Engineer: The target is the transport-associated OB type 2 domain-containing protein from Galactobacter valiniphilus.

Target sequence: MGSVRDARFLSGADLGRTIRVERIGYHLTGTLERVEHELGTVSFTIRRGTAEYLFEVSPHDAVTITGADA

Starting antibody Fv, numbered sequentially along each chain: VH: EVQLQQSGPGLVKPSQTLSLTCAISGDSVSKTGIIWNWIRQSPSRGLEWLGRTYYRGSWRNDYAVSVKSRITINPDTSKNQFSLQLNSVTPEDTAVYYCARIDNINRDMDSFPAAYVWGQGTMVTVSS VL: QAVVTQPASVSGSPGQSITISCTGTSSDIGILNFVSWYQQHPGKAPKLIIYEASNHHSGISYRFSGSKSGNTASLTISGLQAEDEANYYCSSYDDKISFGGGTKVTVL

Predicted structure:
């Protein structure tokens, strides 16, 4: 069971956790490996196996954090 | 099997409205999680995404900045199709126009966005 | 320039292997998300051949293989055949699809 929160609330405490990202036309689940906050933008990287994905979202876009803390 | 069949005129005069239709078989235009797109192709600009329509609790549209002031994409649930209207066309709008399904087919599992299904294409010439 | 860059042309002889590159441009770390490859013969719509960098679309020959490392994806066509002569487009997907400029493959 995951908790939904705004991307602006992702932090270093969430690194290594599994997150689910829902975008227009797809969704993706992976391990959070990097978070960067800028004015008006949150950027983060998730990993699935050997593949890496970069997302740039609004601070108010929802993400889902799943599983227990590492 | 999902198929997309395009229709519409191939010749449009400058300043008029280009109108095209994409009929869908094998799926519903209103199915949640499915994204219906228009893309065009010209020798000078290559493949260019124009916009999309989709149903997610309500109908939503997104348009490319380059055409945002002139474009409308509408679903028609009774005919299971979606349309493209591009106003005030010029010769620079001459292109082959494609409808395409670009989305997540399985909403319960991770999937990867790609243009899985394309219409056959409609050559539109804008000329006097 | 497009977000995604491809060479304009690549050629090879029948039976050989060729590789087409697809490189993303970004102000950040340059990660290229959700790479897809399309084949387009003259007068036809583009056809999806590879999605998510290396996965074959249904019915696509394993002579086509894809890979990605960092900000560069590659499409390799082995055992080149006359029918492989076409334009090839890569794409990336962020919030919407973005296409490369296309690569014309010529079979000599």
């Amino acid at each position: 069971m995951g908790s939904v929160r705004d991307a602006r609330f992702l932090s270093g405490a969430d690194l290594g956790r599994t997150i689910r990202v829902e975008r227009i036309g797809y969704h993706l689940t992976g391990t959070l490996e990097r978070v960067e906050h800028e004015l008006g933008t949150v950027s983060f990287t998730i990993r699935r196996g050997t593949a890496e994905y970069l997302f740039e979202v609004s601070p108010h876009d929802a993400v889902t954090i799943t599983g227990a803390d590492a | 099997e999902v198929q997309l069949q395009q229709s519409g005129p191939g010749l449009v005069k400058p300043s008029q409205t280009l109108s095209l239709t994409c009929a869908i078989s094998g799926d519903s235009v209103s199915k949640t999680g499915i994204i219906w797109n228009w893309i065009r192709q010209s020798p000078s600009r290559g493949l260019e995404w124009l916009g999309r329509t989709y149903y997610r609790g309500s109908w939503r549209n997104d348009y490319a900045v380059s055409v945002k002031s002139r474009i409308t994409i509408n679903p028609d649930t009774s005919k299971n199709q979606f349309s493209l209207q591009l106003n005030s066309v010029t010769p620079e709008d001459t292109a082959v126009y494609y409808c395409a399904r670009i989305d997540n087919i399985n909403r319960d599992m991770d999937s990867f966005p790609a243009a899985y299904v394309w219409g056959q294409g409609t050559m539109v010439t804008v000329s006097s | 320039q497009a977000v995604v860059t491809q060479p304009a042309s690549v050629s090879g002889s029948p039976g050989q292997s060729i590789t087409i590159s697809c490189t993303g441009t970004s102000s950040d770390i340059g990660i290229l998300n959700f790479v897809s490859w399309y084949q387009q013969h003259p007068g036809k719509a583009p056809k999806l051949i590879i999605y998510e960098a290396s996965n074959h679309h249904s019915g696509i020959s394993y002579r086509f293989s894809g890979s990605k490392s960092g900000n560069t994806a590659s499409l390799t066509i082995s055992g080149l055949q006359a029918e492989d002569e076409a334009n090839y487009y890569c794409s990336s997907y962020d919030d919407k699809i973005s296409f490369g400029g296309g690569t014309k493959v010529t079979v000599l």

Analyst: Every structure and binding effect discussed here is computed, not measured.

Engineer: What does heavy R107D with light D94F do?

Analyst: It is predicted to improve binding, and the pair becomes part of the parent sequence. Both mutations give up salt bridges, heavy R107 to target E22 and light D94 to target R23, and light D94 also loses a backbone hydrogen bond to target Y26. Their replacements make only glancing contacts. However, heavy S111 in CDR-H3 gains hydrogen bonds to the backbone of target H27. Pairing with that strand may outweigh the losses, though neither mutation can be credited alone.

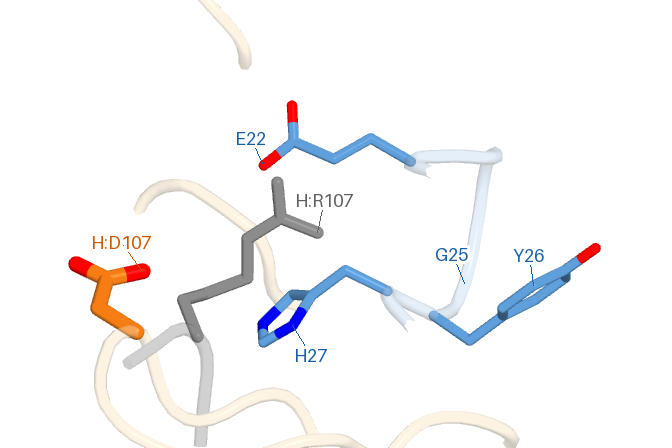
Heavy R107D near target E22, G25, Y26 and H27, with the old side chain gray, the new one orange and the target blue. The close-ups each come from a single predicted structure, whose polar contacts are dashed; the discussion ignores those that don't recur across predictions.

Engineer: On that parent, what about light N33G/F34Y/E52D/D95L?

Analyst: The variant is a far poorer predicted binder, with no reliable placement on the target. In the parent, light N33, F34 and E52 all surround target Y53, and light D95 forms a salt bridge with target R23. Glycine removes a side chain, aspartate shortens a hydrogen-bonding one and leucine removes the charge, so several contacts are probably weakened at once.

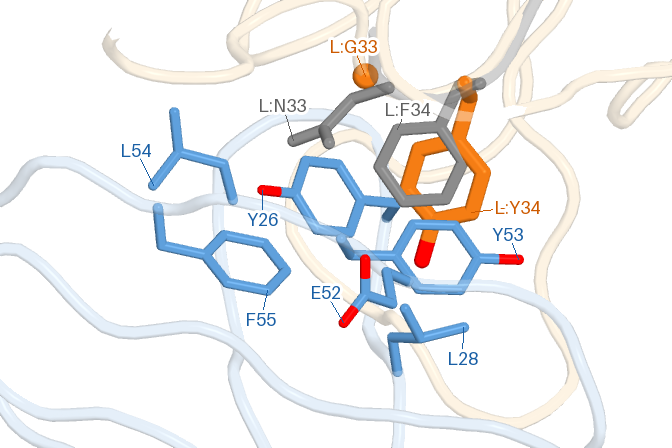
Light F34Y and N33G, overlaid on the parent pose, near target Y26, L28, Y53 and L54.

Engineer: And heavy D110G with light N33W/F34W/E52T?

Analyst: This is far inferior by the score, and its binding mode is unresolved. Heavy D110 normally hydrogen-bonds to both the side chain and backbone of target T29 and pairs with the charge of target R48. Glycine has no side chain for that work, and two tryptophans may also crowd target Y53.

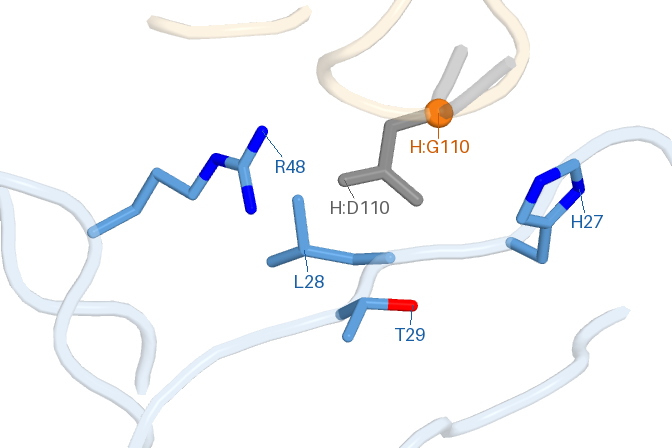
Heavy D110G beside target H27, L28, T29 and R48.

Engineer: How does light Y93F/D95Y fare in CDR-L3?

Analyst: It is much less likely to bind, by the model, which settles on no clear pose. Light Y93 lies against target Y26 and hydrogen-bonds to the backbone of target I24. Phenylalanine keeps the ring but lacks the hydroxyl, while tyrosine at light 95 cannot form the salt bridge to target R23. Either loss could matter.

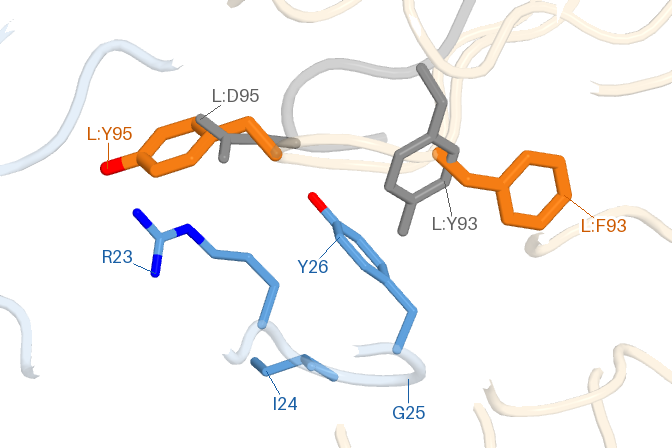
Light Y93F and D95Y beside target R23, I24, G25 and Y26.

Engineer: What happens with heavy S111Q and light S27L/I31N/Y93F?

Analyst: They are predicted to impair binding severely, leaving the pose uncertain. Glutamine may be too long where heavy S111 meets the backbone of target H27, and asparagine offers less nonpolar surface than light I31, which rests against target E52 and L54. The light Y93 hydroxyl goes again, while light S27 has no stable contact to lose.

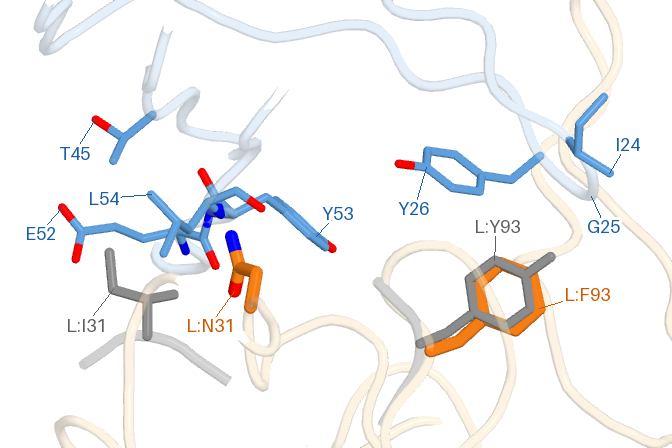
Light I31N and Y93F, overlaid on the parent pose, near target I24, Y26, E52 and L54.

Engineer: Take heavy N106S/F112W with light S27T/F34K.

Analyst: That gives a much poorer predicted binder with no dependable pose. Light F34 sits among target Y26, L28 and Y53, a largely hydrophobic patch where a charged lysine is plausibly costly. Tryptophan also enlarges heavy F112, which contacts target L28 and R48. Heavy N106 bonds to target H27 through its backbone, which serine could in principle still do.

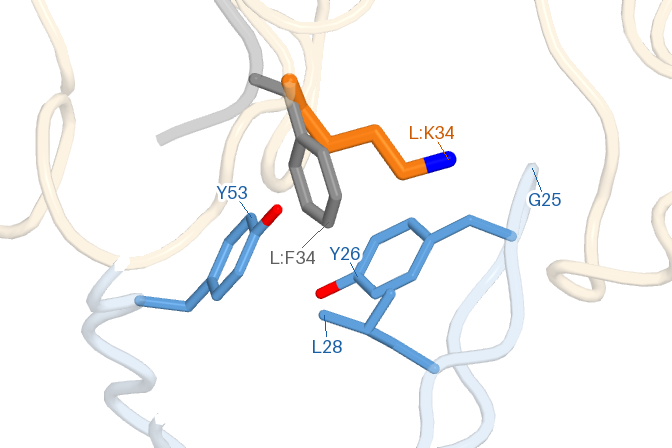
Light F34K, overlaid on the parent pose, near target G25, Y26, L28 and Y53.

Engineer: What of heavy I35V/D107L/F112W with light Y93L?

Analyst: By the score it is far inferior, and the model cannot place it with confidence. Valine trims heavy I35, which touches target I24 and G25, and leucine removes the light Y93 ring from target Y26. Heavy F112W again adds bulk beside target L28. Heavy D107 only grazes the target, so its contacts explain little.

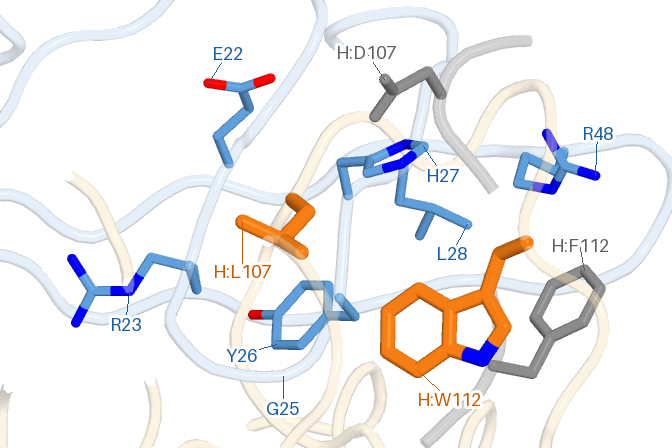
Heavy D107L and F112W, overlaid on the parent pose, near target E22, H27, L28 and R48.

Engineer: Suppose heavy I35V and light Y93L come with heavy S111W and light N33Y instead.

Analyst: This variant is also far less likely to bind, by the model, with no trustworthy pose. Heavy S111 and light N33 are small polar residues bonded to the target backbone, at H27 and L54 respectively. Large rings may prevent that close approach, though the two repeated mutations could equally be responsible.

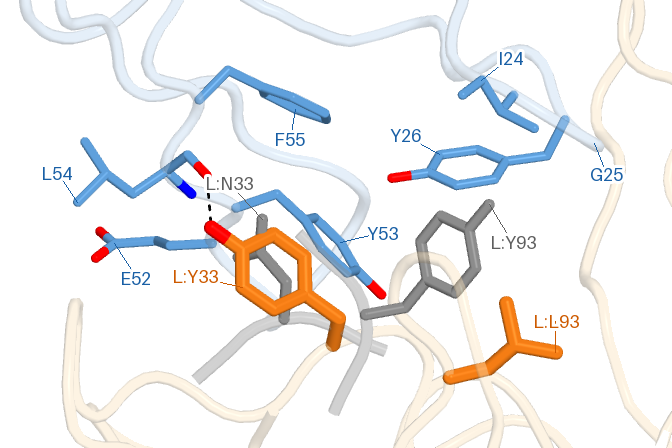
Light N33Y and Y93L near target I24, Y26, Y53 and L54.

Engineer: And heavy R56F with light S27D/F34H/E52P?

Analyst: The step is inferior by the score, although the antibody keeps a pose. Light H34 still meets target Y26 and Y53 but loses L28, and light P52 gives up both the hydrogen bond and the packing with target Y53. Heavy F56 only brushes target G25, and light D27 makes no lasting contact. Thinner coverage of the hydrophobic patch is the likely cost.

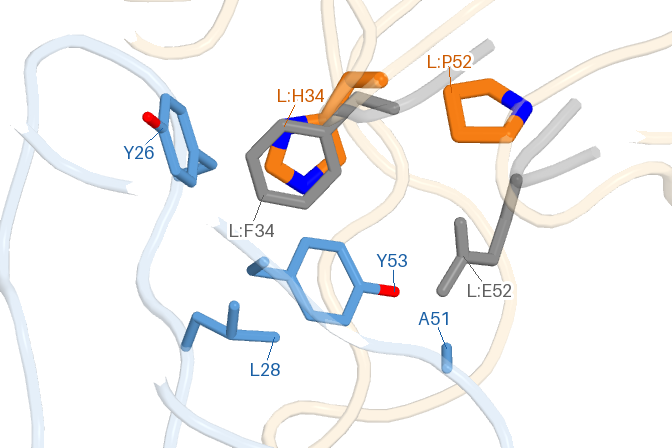
Light F34H and E52P near target Y26, L28, A51 and Y53.

Engineer: What does heavy S111R/F112L with light I31F/N33Y give?

Analyst: A far poorer predicted binder, whose placement is unclear. Arginine is a bulky substitute for heavy S111 against target H27, and leucine removes the heavy F112 ring from target L28 and R48. Two new rings in CDR-L1 may also overfill the space along target E52, Y53 and L54.

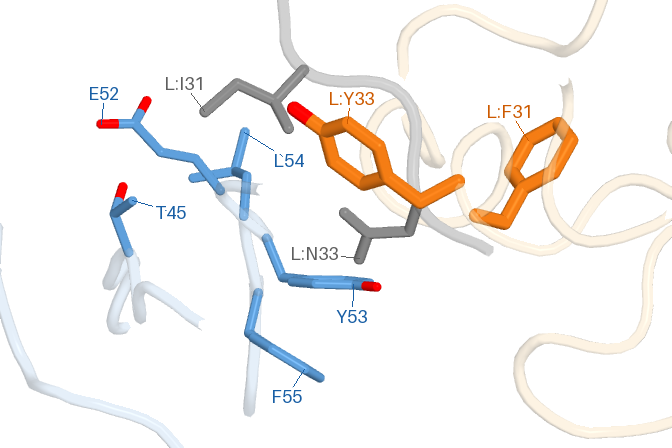
Light N33Y and I31F near target E52, Y53, L54 and F55.

Engineer: How about heavy D110S with light Y93L?

Analyst: The pair is predicted to impair binding sharply, and no convincing pose emerges. Serine might retain a hydrogen bond to target T29, but it cannot replace the salt bridge from heavy D110 to target R48. Light Y93 loses its ring too, so the blame cannot be divided.

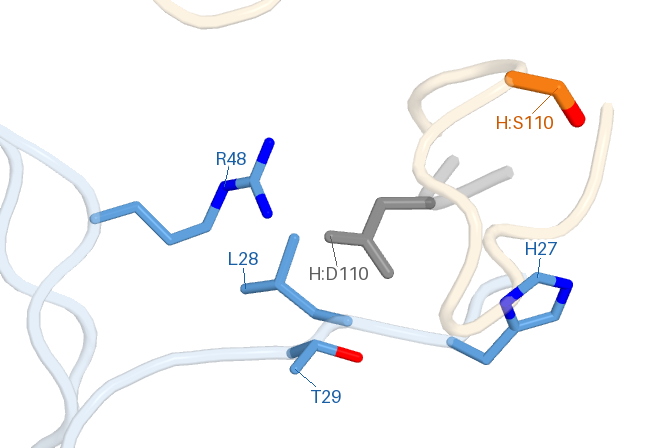
Heavy D110S, overlaid on the parent pose, near target H27, L28, T29 and R48.

Engineer: And heavy D110Y with light S27D/N33D/Y93F?

Analyst: It is much less likely to bind, by the model, again without a settled pose. Tyrosine puts a large neutral ring where a compact carboxylate serves target T29 and R48. Aspartate at light 33 lacks the amide donor that probably bonds to the backbone of target L54, and the light Y93 hydroxyl is gone as well.

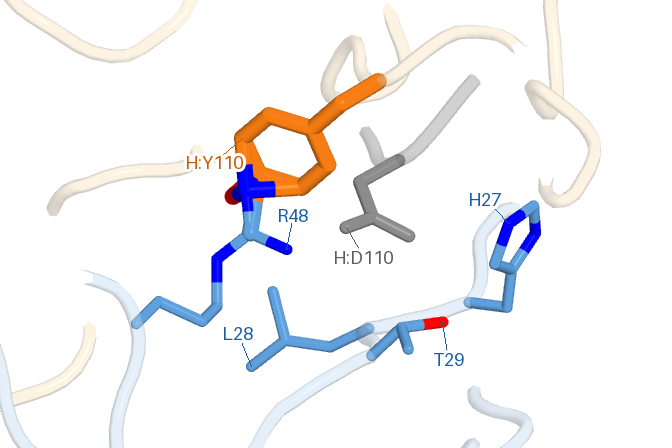
Heavy D110Y beside target H27, L28, T29 and R48.

Engineer: What comes of heavy I35A/S111H?

Analyst: It is far inferior by the score. Heavy A35 no longer reaches target I24 and G25, and heavy H111 loses the hydrogen bonds to target H27. Unchanged neighbours suffer too: heavy M109 loses its bond to target H27, and heavy D110 its hold on target L28 and the T29 backbone. This stretch of CDR-H3 seems to engage the strand as a unit.

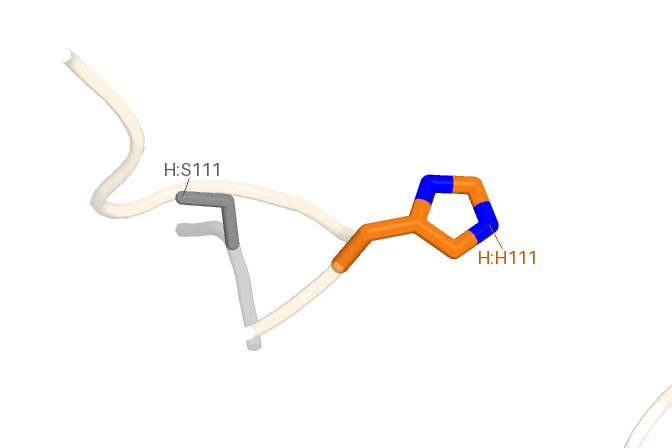
Heavy S111H, with the parent overlaid on the variant's pose and no target residue near enough to draw.

Engineer: What about heavy R60H/N104G with light I31R/N33Q?

Analyst: This is a far better predicted binder, and all four mutations pass into the parent sequence. Heavy G104 makes a backbone-to-backbone hydrogen bond with target G25, where the asparagine had no steady contact, perhaps because glycine lets the loop come closer. Light R31 forms a salt bridge with target E52 while still touching L54, and light Q33 keeps the contact with target Y53 and the bond to the L54 backbone.

Elsewhere, heavy S111 adds a hydrogen bond to target H27, and light F94 settles against target L54 as light I29 leaves it. Heavy position 60 makes no stable contact before or after. The new polar bonds plausibly explain the gain, but no mutation is isolated.

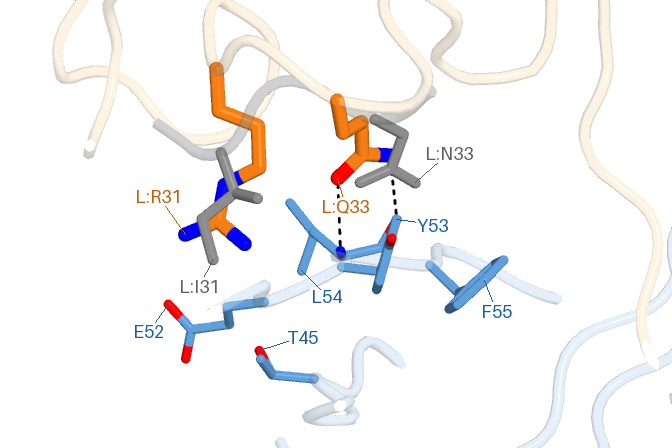
Light N33Q and I31R near target E52, Y53, L54 and F55.

Engineer: From this new parent, what does heavy R52H/D103S do?

Analyst: It is predicted to impair binding. The shorter heavy H52 only skims target I24, and heavy S103 loses contact with target G25. The pose shifts, and although heavy M109 gains contacts along target G25 to H27, heavy G104 and S111 lose their backbone pairing. The original residues may help keep CDR-H3 aligned.

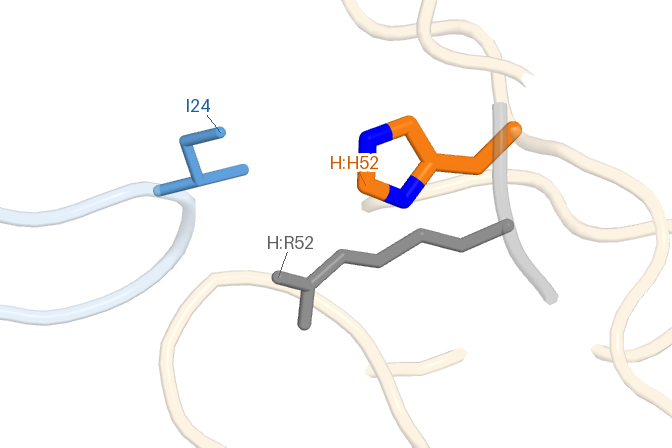
Heavy R52H beside target I24.

Engineer: And heavy I35L/Y54K with light R31K/F94W?

Analyst: That is a much poorer predicted binder. Heavy L35 and K54 both lose target I24, and heavy D103 loses target G25. Light K31 keeps the positive charge but neither the salt bridge to target E52 nor the L54 contact, suggesting that arginine's reach or shape matters. Light W94 retains target L54 but loses E56.

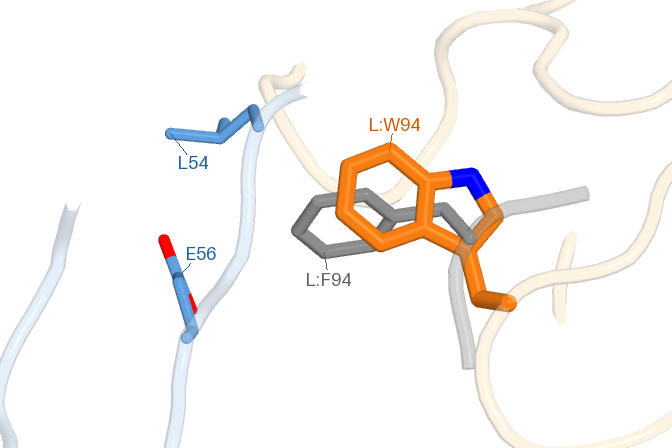
Light F94W beside target L54 and E56.

Engineer: What about heavy Y54Q/G104L with light R31G/Y93K?

Analyst: The variant is far less likely to bind, by the model, and has no reliable pose. It removes the rings touching target I24 and Y26, along with the charge that pairs with target E52. Leucine at heavy 104 may also obstruct the backbone approach to target G25.

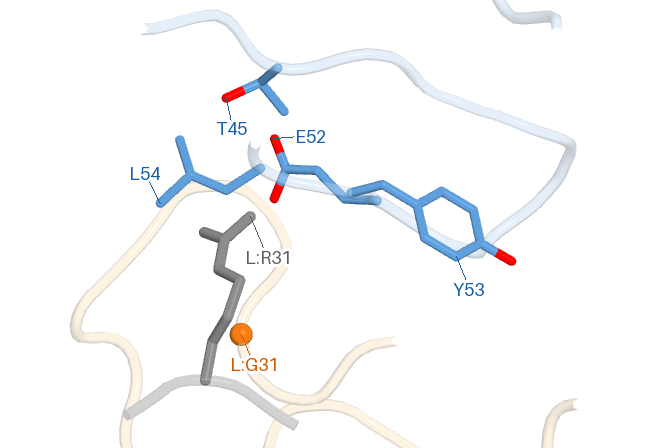
Light R31G, overlaid on the parent pose, near target T45, E52, Y53 and L54.

Engineer: Which design is best overall?

Analyst: The one carrying heavy R60H/N104G/R107D and light I31R/N33Q/D94F. It is a far better predicted binder than the start, with a moderately confident interface.

Its sequence: VH: EVQLQQSGPGLVKPSQTLSLTCAISGDSVSKTGIIWNWIRQSPSRGLEWLGRTYYRGSWHNDYAVSVKSRITINPDTSKNQFSLQLNSVTPEDTAVYYCARIDGINDDMDSFPAAYVWGQGTMVTVSS VL: QAVVTQPASVSGSPGQSITISCTGTSSDIGRLQFVSWYQQHPGKAPKLIIYEASNHHSGISYRFSGSKSGNTASLTISGLQAEDEANYYCSSYFDKISFGGGTKVTVL

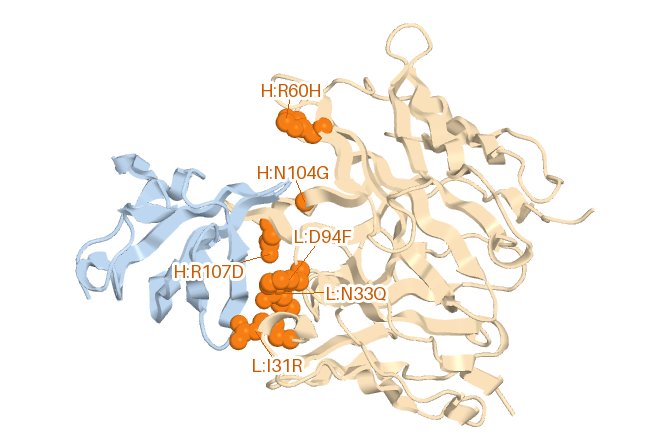
The final complex, target pale blue and binder pale orange, with side chains that differ from the start as orange spheres.

Engineer: What does this target want from a binder?

Analyst: The predictions favor close backbone pairing with target G25 and H27, using small residues such as heavy G104 and S111. They favor aromatic rings against the hydrophobic surface: light F34 and Y93 at target Y26, heavy F112 at target L28 and light F94 at target L54. Heavy I35, R52 and Y54 cover target I24, while light Q33 and E52 supply hydrogen bonds at target L54 and Y53. Charges are matched by heavy D110 at target R48, light D95 at target R23 and light R31 at target E52.

They disfavor bulk at heavy 111, large rings at light 33, loss of those matched charges, and replacement of light F34 or Y93, even by similar rings. Because mutations always come in groups, each of these preferences is an inference.